# Substitutions in a minibinder against a Burkholderiaceae transposase

Target, a Burkholderiaceae transposase (possibly a single domain): METSDYDGYTLWGHAILQQEGEGILQPERYAASGTITRGGKLIEASGILGLFDSEEEAHHAGLDWARAWVDAHG

Starting minibinder: SDLSIDEQLEILSERIVKFIPQFSVIKKLDIPLEEKLRRAKKSYKIMLVFLEIMKQLAKENNDKKVKRKYRIFKRHARKFKKKIKKLEKEVNN

Predicted starting complex, target first:
């Protein structure tokens, strides 16, 4: 699942598969980002947190960012 | 935090726009057809969540700009769903 409930917020970890034209010499890459919602409203969103080789890594990076944001602001 | 209507629209739009091309990207991958379907459905589900948030934003604020963007992105989501339905037929045949 791409979400986590934390301290009353819903955290989203996004893994966006990058478009590689040829892809011959480069593996799949995922751009990571996070989103935070509460009660069906947008609270905050990150920019690109990094590029990762797997969907799972990108997903967790987004969630880690979101959790840190809540800890600092919540 | 106190995001303005315009800031919320910008962020929601950016999130939805990132997923619109994902069907084409997924289809190009050298992976099983069933896995393509799973990933496409996941992307579609996320688009629907952010569309619902945008719909609520437009309704609560009676904002014509947000309503217009919502209608545009809803059309993209409908096209995405049609592509998923076609892919489902390919998986089952």
């Amino acid at each position: 699942m791409e979400t986590s409930d934390y301290d009353g917020y819903t955290l989203w970890g996004h893994a966006i598969l990058q478009q590689e034209g040829e892809g011959i010499l480069q593996p799949e890459r995922y751009a990571a980002s996070g989103t935070i919602t509460r009660g069906g409203k947008l609270i905050e969103a990150s920019g690109i947190l990094g590029l990762f080789d797997s969907e799972e890594e990108a997903h967790h990076a987004g969630l880690d960012w979101a959790r840190a944001w809540v800890d600092a602001h919540g | 935090s106190d995001l303005s209507i315009d800031e919320q629209l910008e962020i929601l739009s950016e999130r939805i726009v990132k997923f619109i091309p994902q069907f084409s990207v997924i289809k190009k991958l050298d992976i099983p057809l069933e896995e393509k379907l799973r990933r496409a459905k996941k992307s579609y589900k996320i688009m629907l969540v952010f569309l619902e948030i945008m719909k609520q934003l437009a309704k609560e604020n009676n904002d014509k700009k947000v309503k217009r963007k919502y209608r545009i992105f809803k059309r993209h989501a409908r096209k995405f769903k049609k592509k998923i339905k076609k892919l489902e037929k390919e998986v089952n045949n």

All structures and outcomes here were predicted by a model, not measured in an experiment.

Round 1. The starting design received L12A+K42E+I53E. Binder L12 lay against target L42, K42 touched target E2 and formed a salt bridge with E55, and I53 grazed target T37, G40 and L42. The variant ranked far worse and could not be placed with confidence. Charge repulsion at binder position 42 and lost hydrophobic packing were both plausible causes.

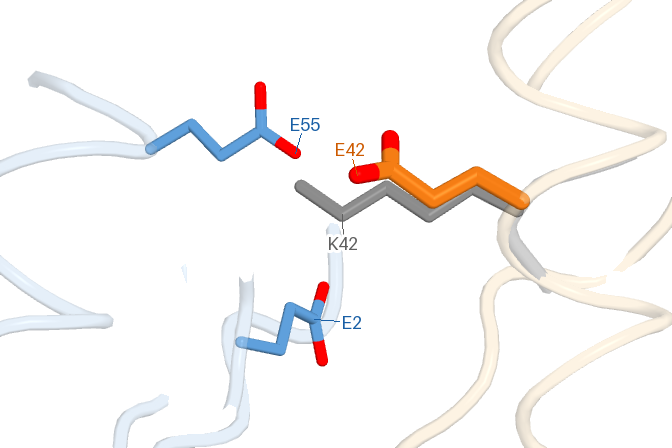
K42E overlaid on the earlier pose, with the old side chain gray, the new one orange, and target E2 and E55 blue. These views use one predicted model apiece and draw its polar contacts as dashes; the text goes by what most predictions agree on, which may be fewer bonds.

Round 2. Q56Y replaced a glutamine in the binder's second helix that had no consistent target contact. By the model, binding became far less likely. No reliable pose emerged, so contacts could not explain the loss, though the ring may have been too bulky for this spot.

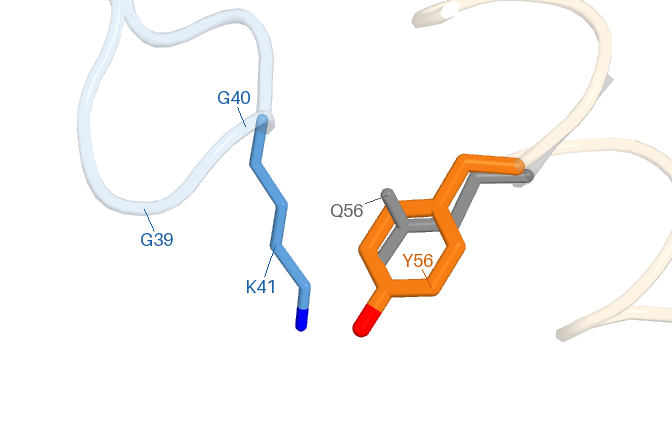
Q56Y overlaid on the earlier pose, near target G39, G40 and K41.

Round 3. I53N+E60Q altered two light contacts, those of I53 with target T37, G40 and L42 and of E60 with target K41. The modelled interaction got much weaker, and the binder's placement was uncertain. A polar residue at position 53 was again a suspect, as was losing a negative charge near the target lysine.

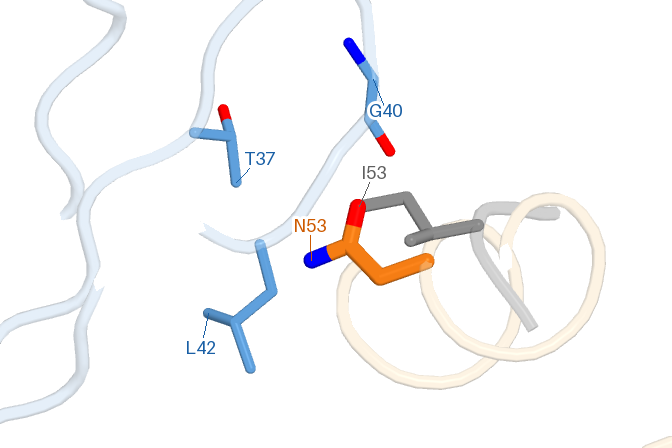
I53N beside target T37, G40 and L42.

Round 4. Q8F+P21L changed the first helix, where Q8 rested on target L42 and P21 had no lasting contact. This design ranked far lower, with no dependable pose. Both new side chains were hydrophobic, but the effect of each could not be separated.

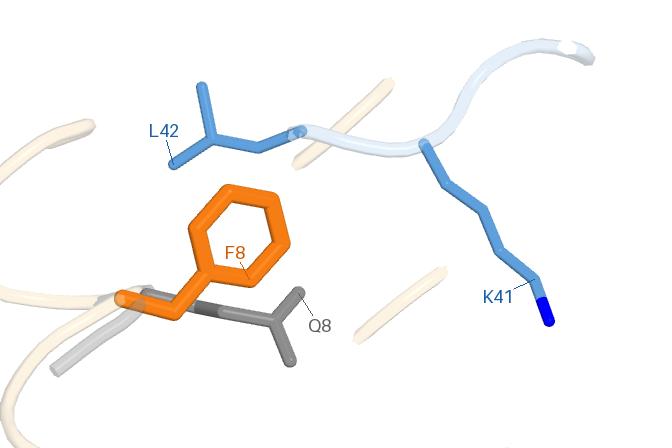
Q8F overlaid on the earlier pose, near target K41 and L42.

Round 5. Q8N+K42D+V49I replaced the residues meeting target L42, the E2 and E55 pair, and W12, respectively. The predicted interaction weakened greatly, leaving no trustworthy arrangement. As in round 1, an acid placed beside two target glutamates may have been repelled.

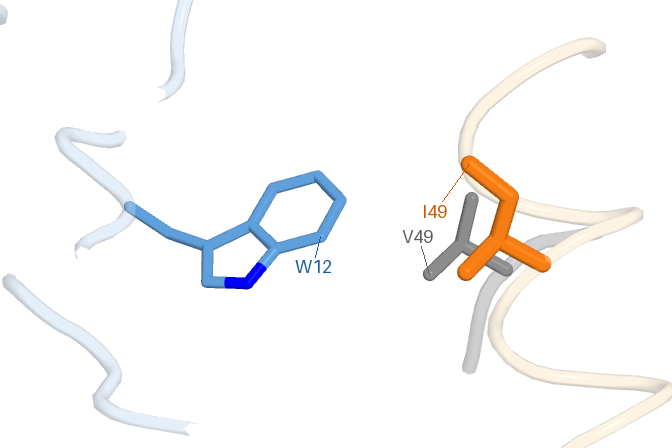
V49I overlaid on the earlier pose, beside target W12.

Round 6. Next came L29Y+K42G+I46L. Binder loop residue L29 sat against target L17 and E28, K42 met target E2 and E55, and I46 brushed target E2 and H14. The variant ranked far below the running best and had no convincing pose. Tyrosine might have crowded the loop contact, but no substitution was isolated.

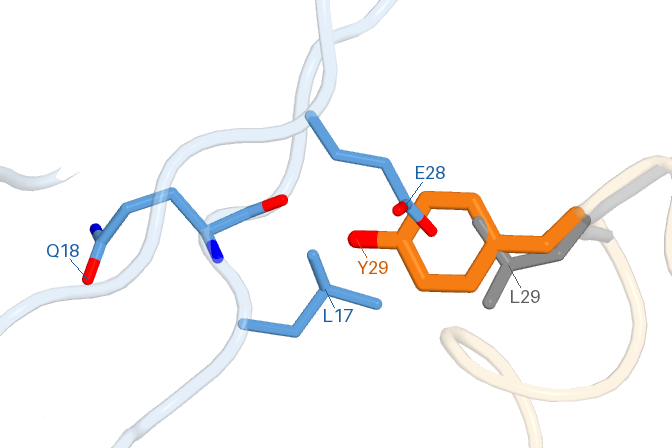
L29Y overlaid on the earlier pose, near target L17, Q18 and E28.

Round 7. R15A+V49T replaced an arginine that hydrogen-bonded to target T35 and the backbone of G34 and S46, and a valine resting on target W12. The design ranked worse. Its placement was unresolved, but alanine may have left a gap, and threonine's hydroxyl may have suited the tryptophan less than a methyl did.

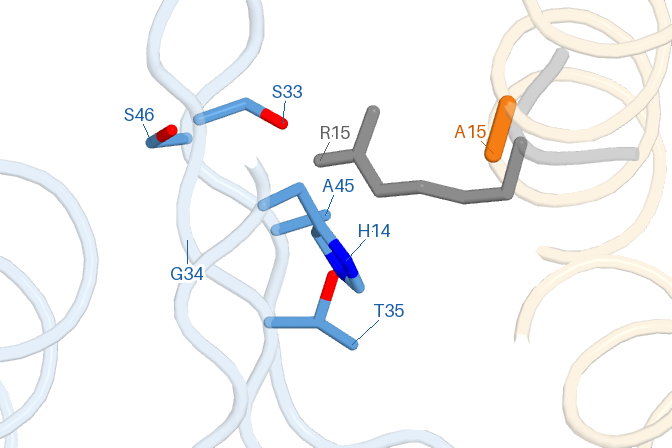
R15A among target H14, S33, G34, T35, A45 and S46.

Round 8. In L12Y+F19D+I53R, the old L12 touched target L42, F19 covered target I16, and I53 skimmed target T37, G40 and L42. The model judged binding much less likely and offered no firm pose. Putting a charged aspartate against isoleucine was probably costly, though the other substitutions could also have contributed.

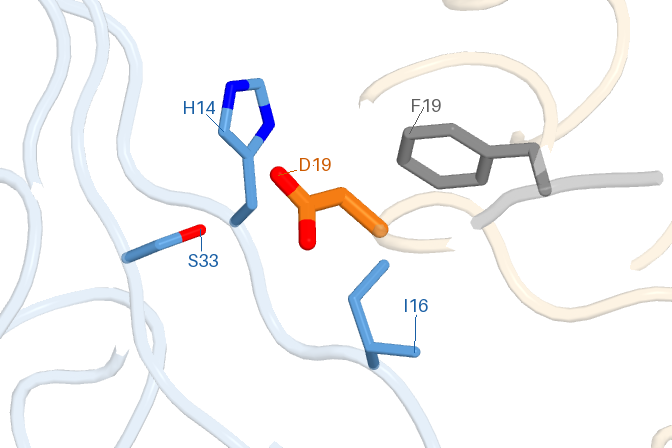
F19D overlaid on the earlier pose, near target H14, I16 and S33.

Round 9. The starting design, still the running best, received R15M+E52Q+I53L. R15 had hydrogen-bonded to target G34, T35 and S46, E52 had no regular partner, and I53 only grazed target T37, G40 and L42. The variant ranked better and became the running best. M15 lay against target H14, L53 settled onto target T37, G40 and K41, and Q52 remained unengaged. Binder L3 also gained contact with target I43, and K18 with target I48. Better nonpolar packing plausibly outweighed the lost hydrogen bonds, although no single substitution could be credited.

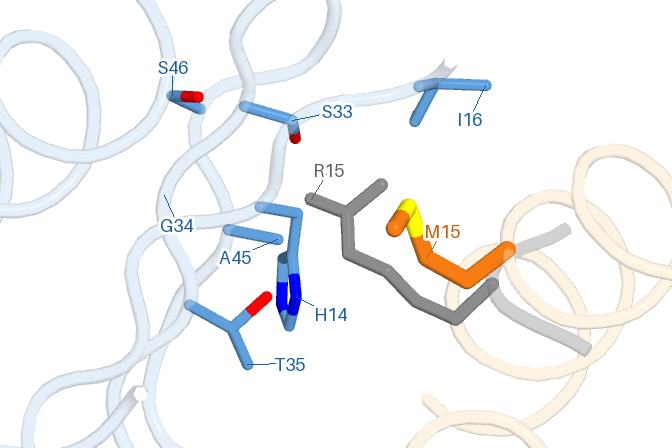
R15M with nearby target residues, including H14, G34, T35 and S46.

Round 10. R39K exchanged an arginine that formed a salt bridge with target E28 and a hydrogen bond with Y30. The modelled interaction got stronger, and the substitution was kept. Lysine preserved both contacts and added a salt bridge to target E55, while binder K42 lost its packing against target E2. The smaller charged group probably fitted better between target E28 and E55.

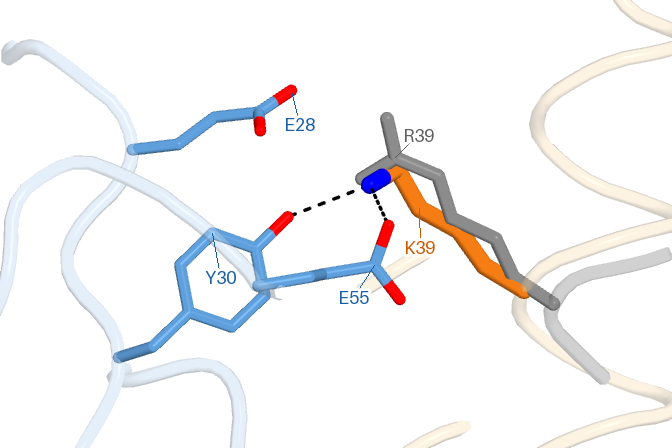
R39K with target E28, Y30 and E55.

Round 11. K45R+L53Y changed a lysine that just reached target M1 and the leucine seated on target T37, G40 and K41. Binding became far less likely, by the model. There was no reliable pose to inspect, but tyrosine may have been too large for leucine's place.

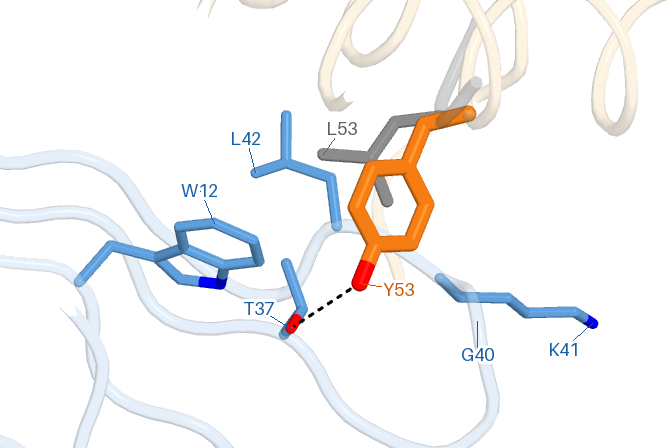
L53Y near target W12, T37, G40, K41 and L42.

Round 12. M15N+K18I replaced the residues lying against target H14 and I48, respectively. The result ranked far lower. N15 made only slight contact with target S33, and I18 leaned on target I16. Binder Q22 lost its packing against target L17, although K42 and I46 gained packing against target M1 and H14, respectively. The first helix may have become less well seated.

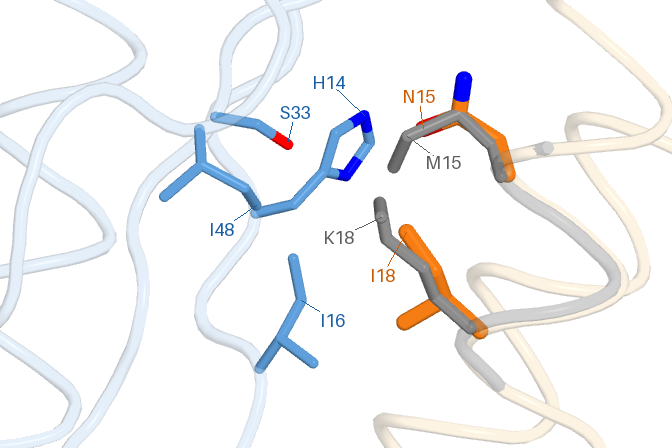
M15N+K18I with target H14, I16, S33 and I48.

Round 13. V49T+F50W altered neighbours in the second helix, where V49 touched target M1 and W12 and F50 touched target H14. The modelled interaction became much weaker. T49 kept only target W12, W50 still met target H14, and binder L53 lost target K41. Added polarity at 49 or added bulk at 50 could have disturbed the fit.

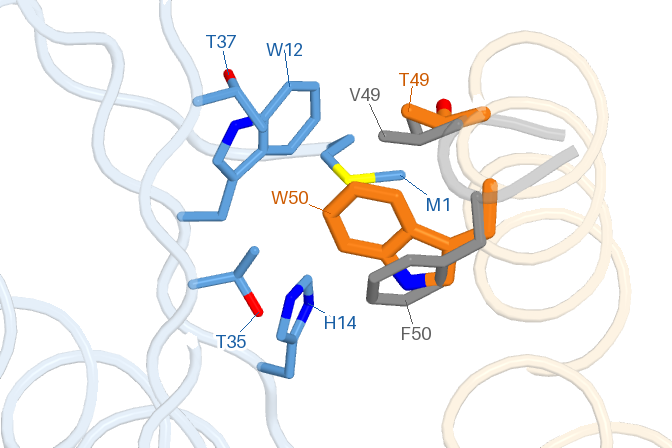
V49T+F50W with target M1, W12, H14, T35 and T37.

Round 14. I46A+Q56N shortened two side chains, I46 against target M1 and Q56 at the edge of target G40. This design ranked higher, and both substitutions were carried forward. A46 still touched target M1, while N56 hydrogen-bonded to the backbone of target G40. The shorter amide may have been better positioned, consistent with bulky tyrosine faring poorly there, though alanine's share was unknown.

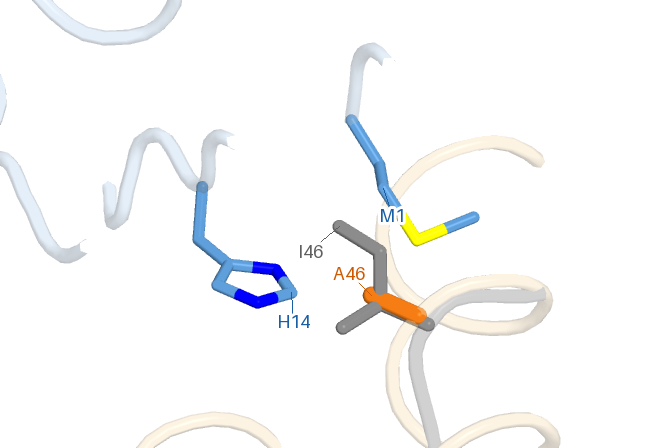
I46A beside target M1 and H14.

Round 15. V25A trimmed a valine resting on target L17 and Q19. The ranking was essentially unchanged, and the running best kept valine. Alanine reached the same two residues, suggesting that the extra methyl groups added little.

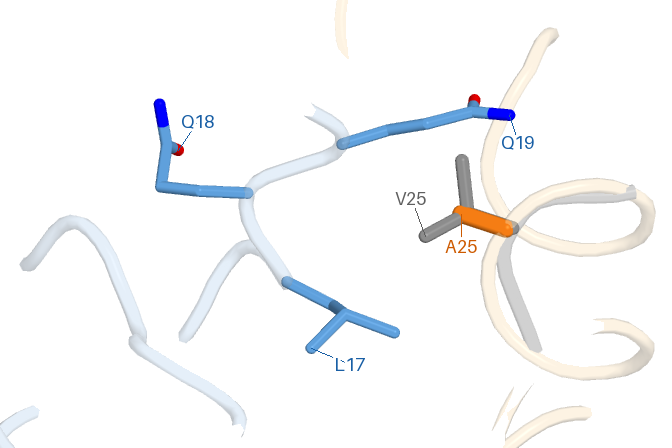
V25A beside target L17, Q18 and Q19.

Round 16. K42R+L53F followed. Binder K42 now only brushed target M1, E2, E55 and H59, whereas L53 sat on target T37, G40 and K41. The variant ranked far worse. R42 formed salt bridges with target E2 and E55, and F53 kept target T37 and G40 but traded K41 for W12. As with tyrosine, the ring may have fitted poorly, although arginine could not be cleared of blame.

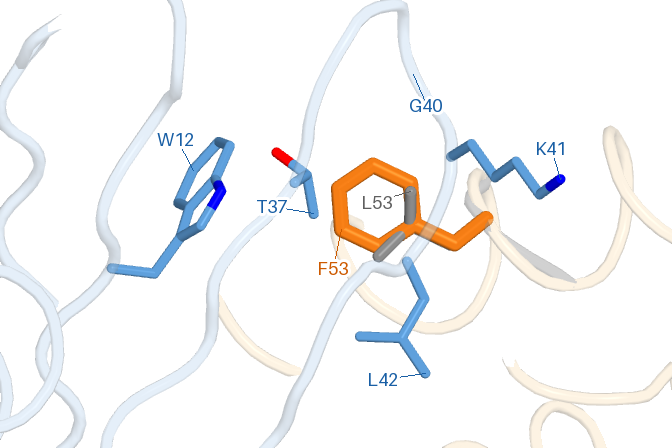
L53F among target W12, T37, G40, K41 and L42.

Round 17. L12N+F19Y+F50H changed L12 on target L42, F19 on target I16, and F50 on target H14 and T35. The model found this design far less likely to bind and could not settle its position. All three substitutions added polarity at packing sites, where shedding water may have cost more than the contacts repaid.

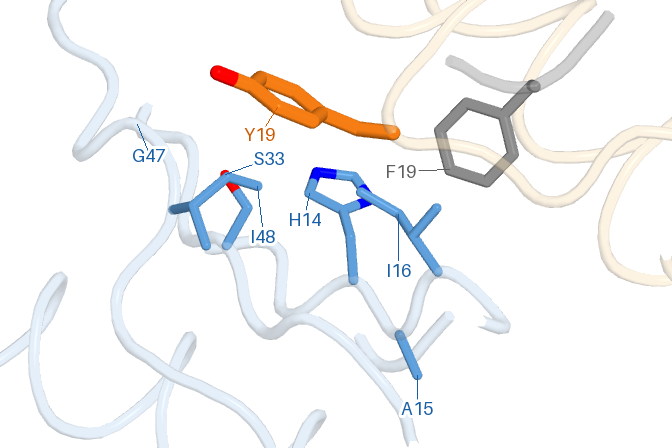
F19Y overlaid on the earlier pose, with target residues including H14, I16 and I48.

Round 18. K42G+K45E replaced two lightly engaged lysines, K42 near target M1, E2, E55 and H59, and K45 near target M1. The modelled interaction strengthened, and both substitutions were kept. G42 had no persistent contact, E45 still grazed target M1, and A46 lost its packing there. These contacts did not explain the gain. K42G had also appeared in round 6, a reminder that a combination's outcome need not apply to each member.

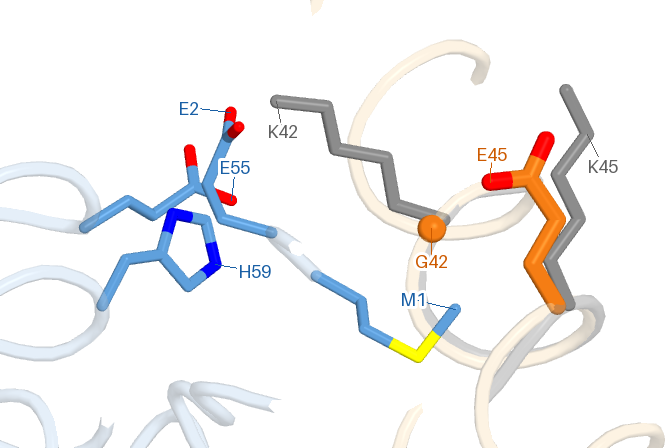
K42G+K45E with target M1, E2, E55 and H59.

The overall best design came from round 18 and ranked far better than the start, with a confidently predicted interface. It carried R15M+R39K+K42G+K45E+I46A+E52Q+I53L+Q56N.

Final sequence: SDLSIDEQLEILSEMIVKFIPQFSVIKKLDIPLEEKLRKAKGSYEAMLVFLQLMKNLAKENNDKKVKRKYRIFKRHARKFKKKIKKLEKEVNN

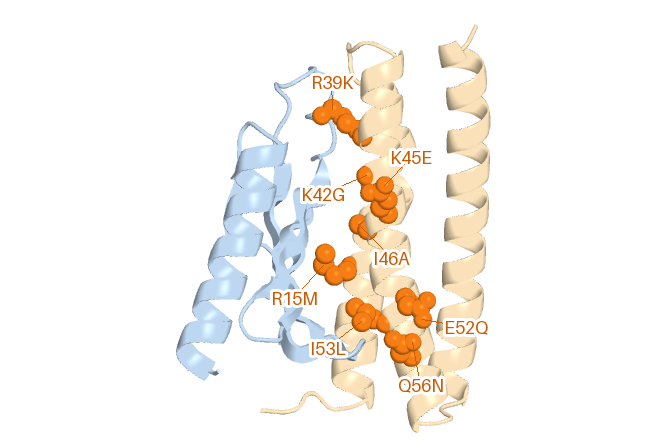
The final complex, with the target pale blue, the binder pale orange, and side chains that differ from the start as orange spheres.

The predictions favored closely fitted, largely nonpolar packing against the target's strands. Binder L3, Q8, I11 and L12 gathered around target L42, K18 and F19 covered target I16, and V25 and L29 met target L17, with alanine tolerated at 25. From the second helix, V49 met target M1 and W12, F50 met target H14, and L53 met target T37, G40 and K41. Methionine at 15 accompanied an improvement, though its packing did not persist in the final model.

The favored polar contacts were binder R38 and K39 pairing with target E55, K39 hydrogen-bonding to target Y30, and the amides Q22 and N56 reaching the target backbone at L17 and G40. Only R39K was shown to help alone, and only Q56Y to hurt alone. More tentatively, the combined substitutions argued against polar or aromatic residues at binder position 53, acids at 42, and added polarity at 12, 19, 49 and 50.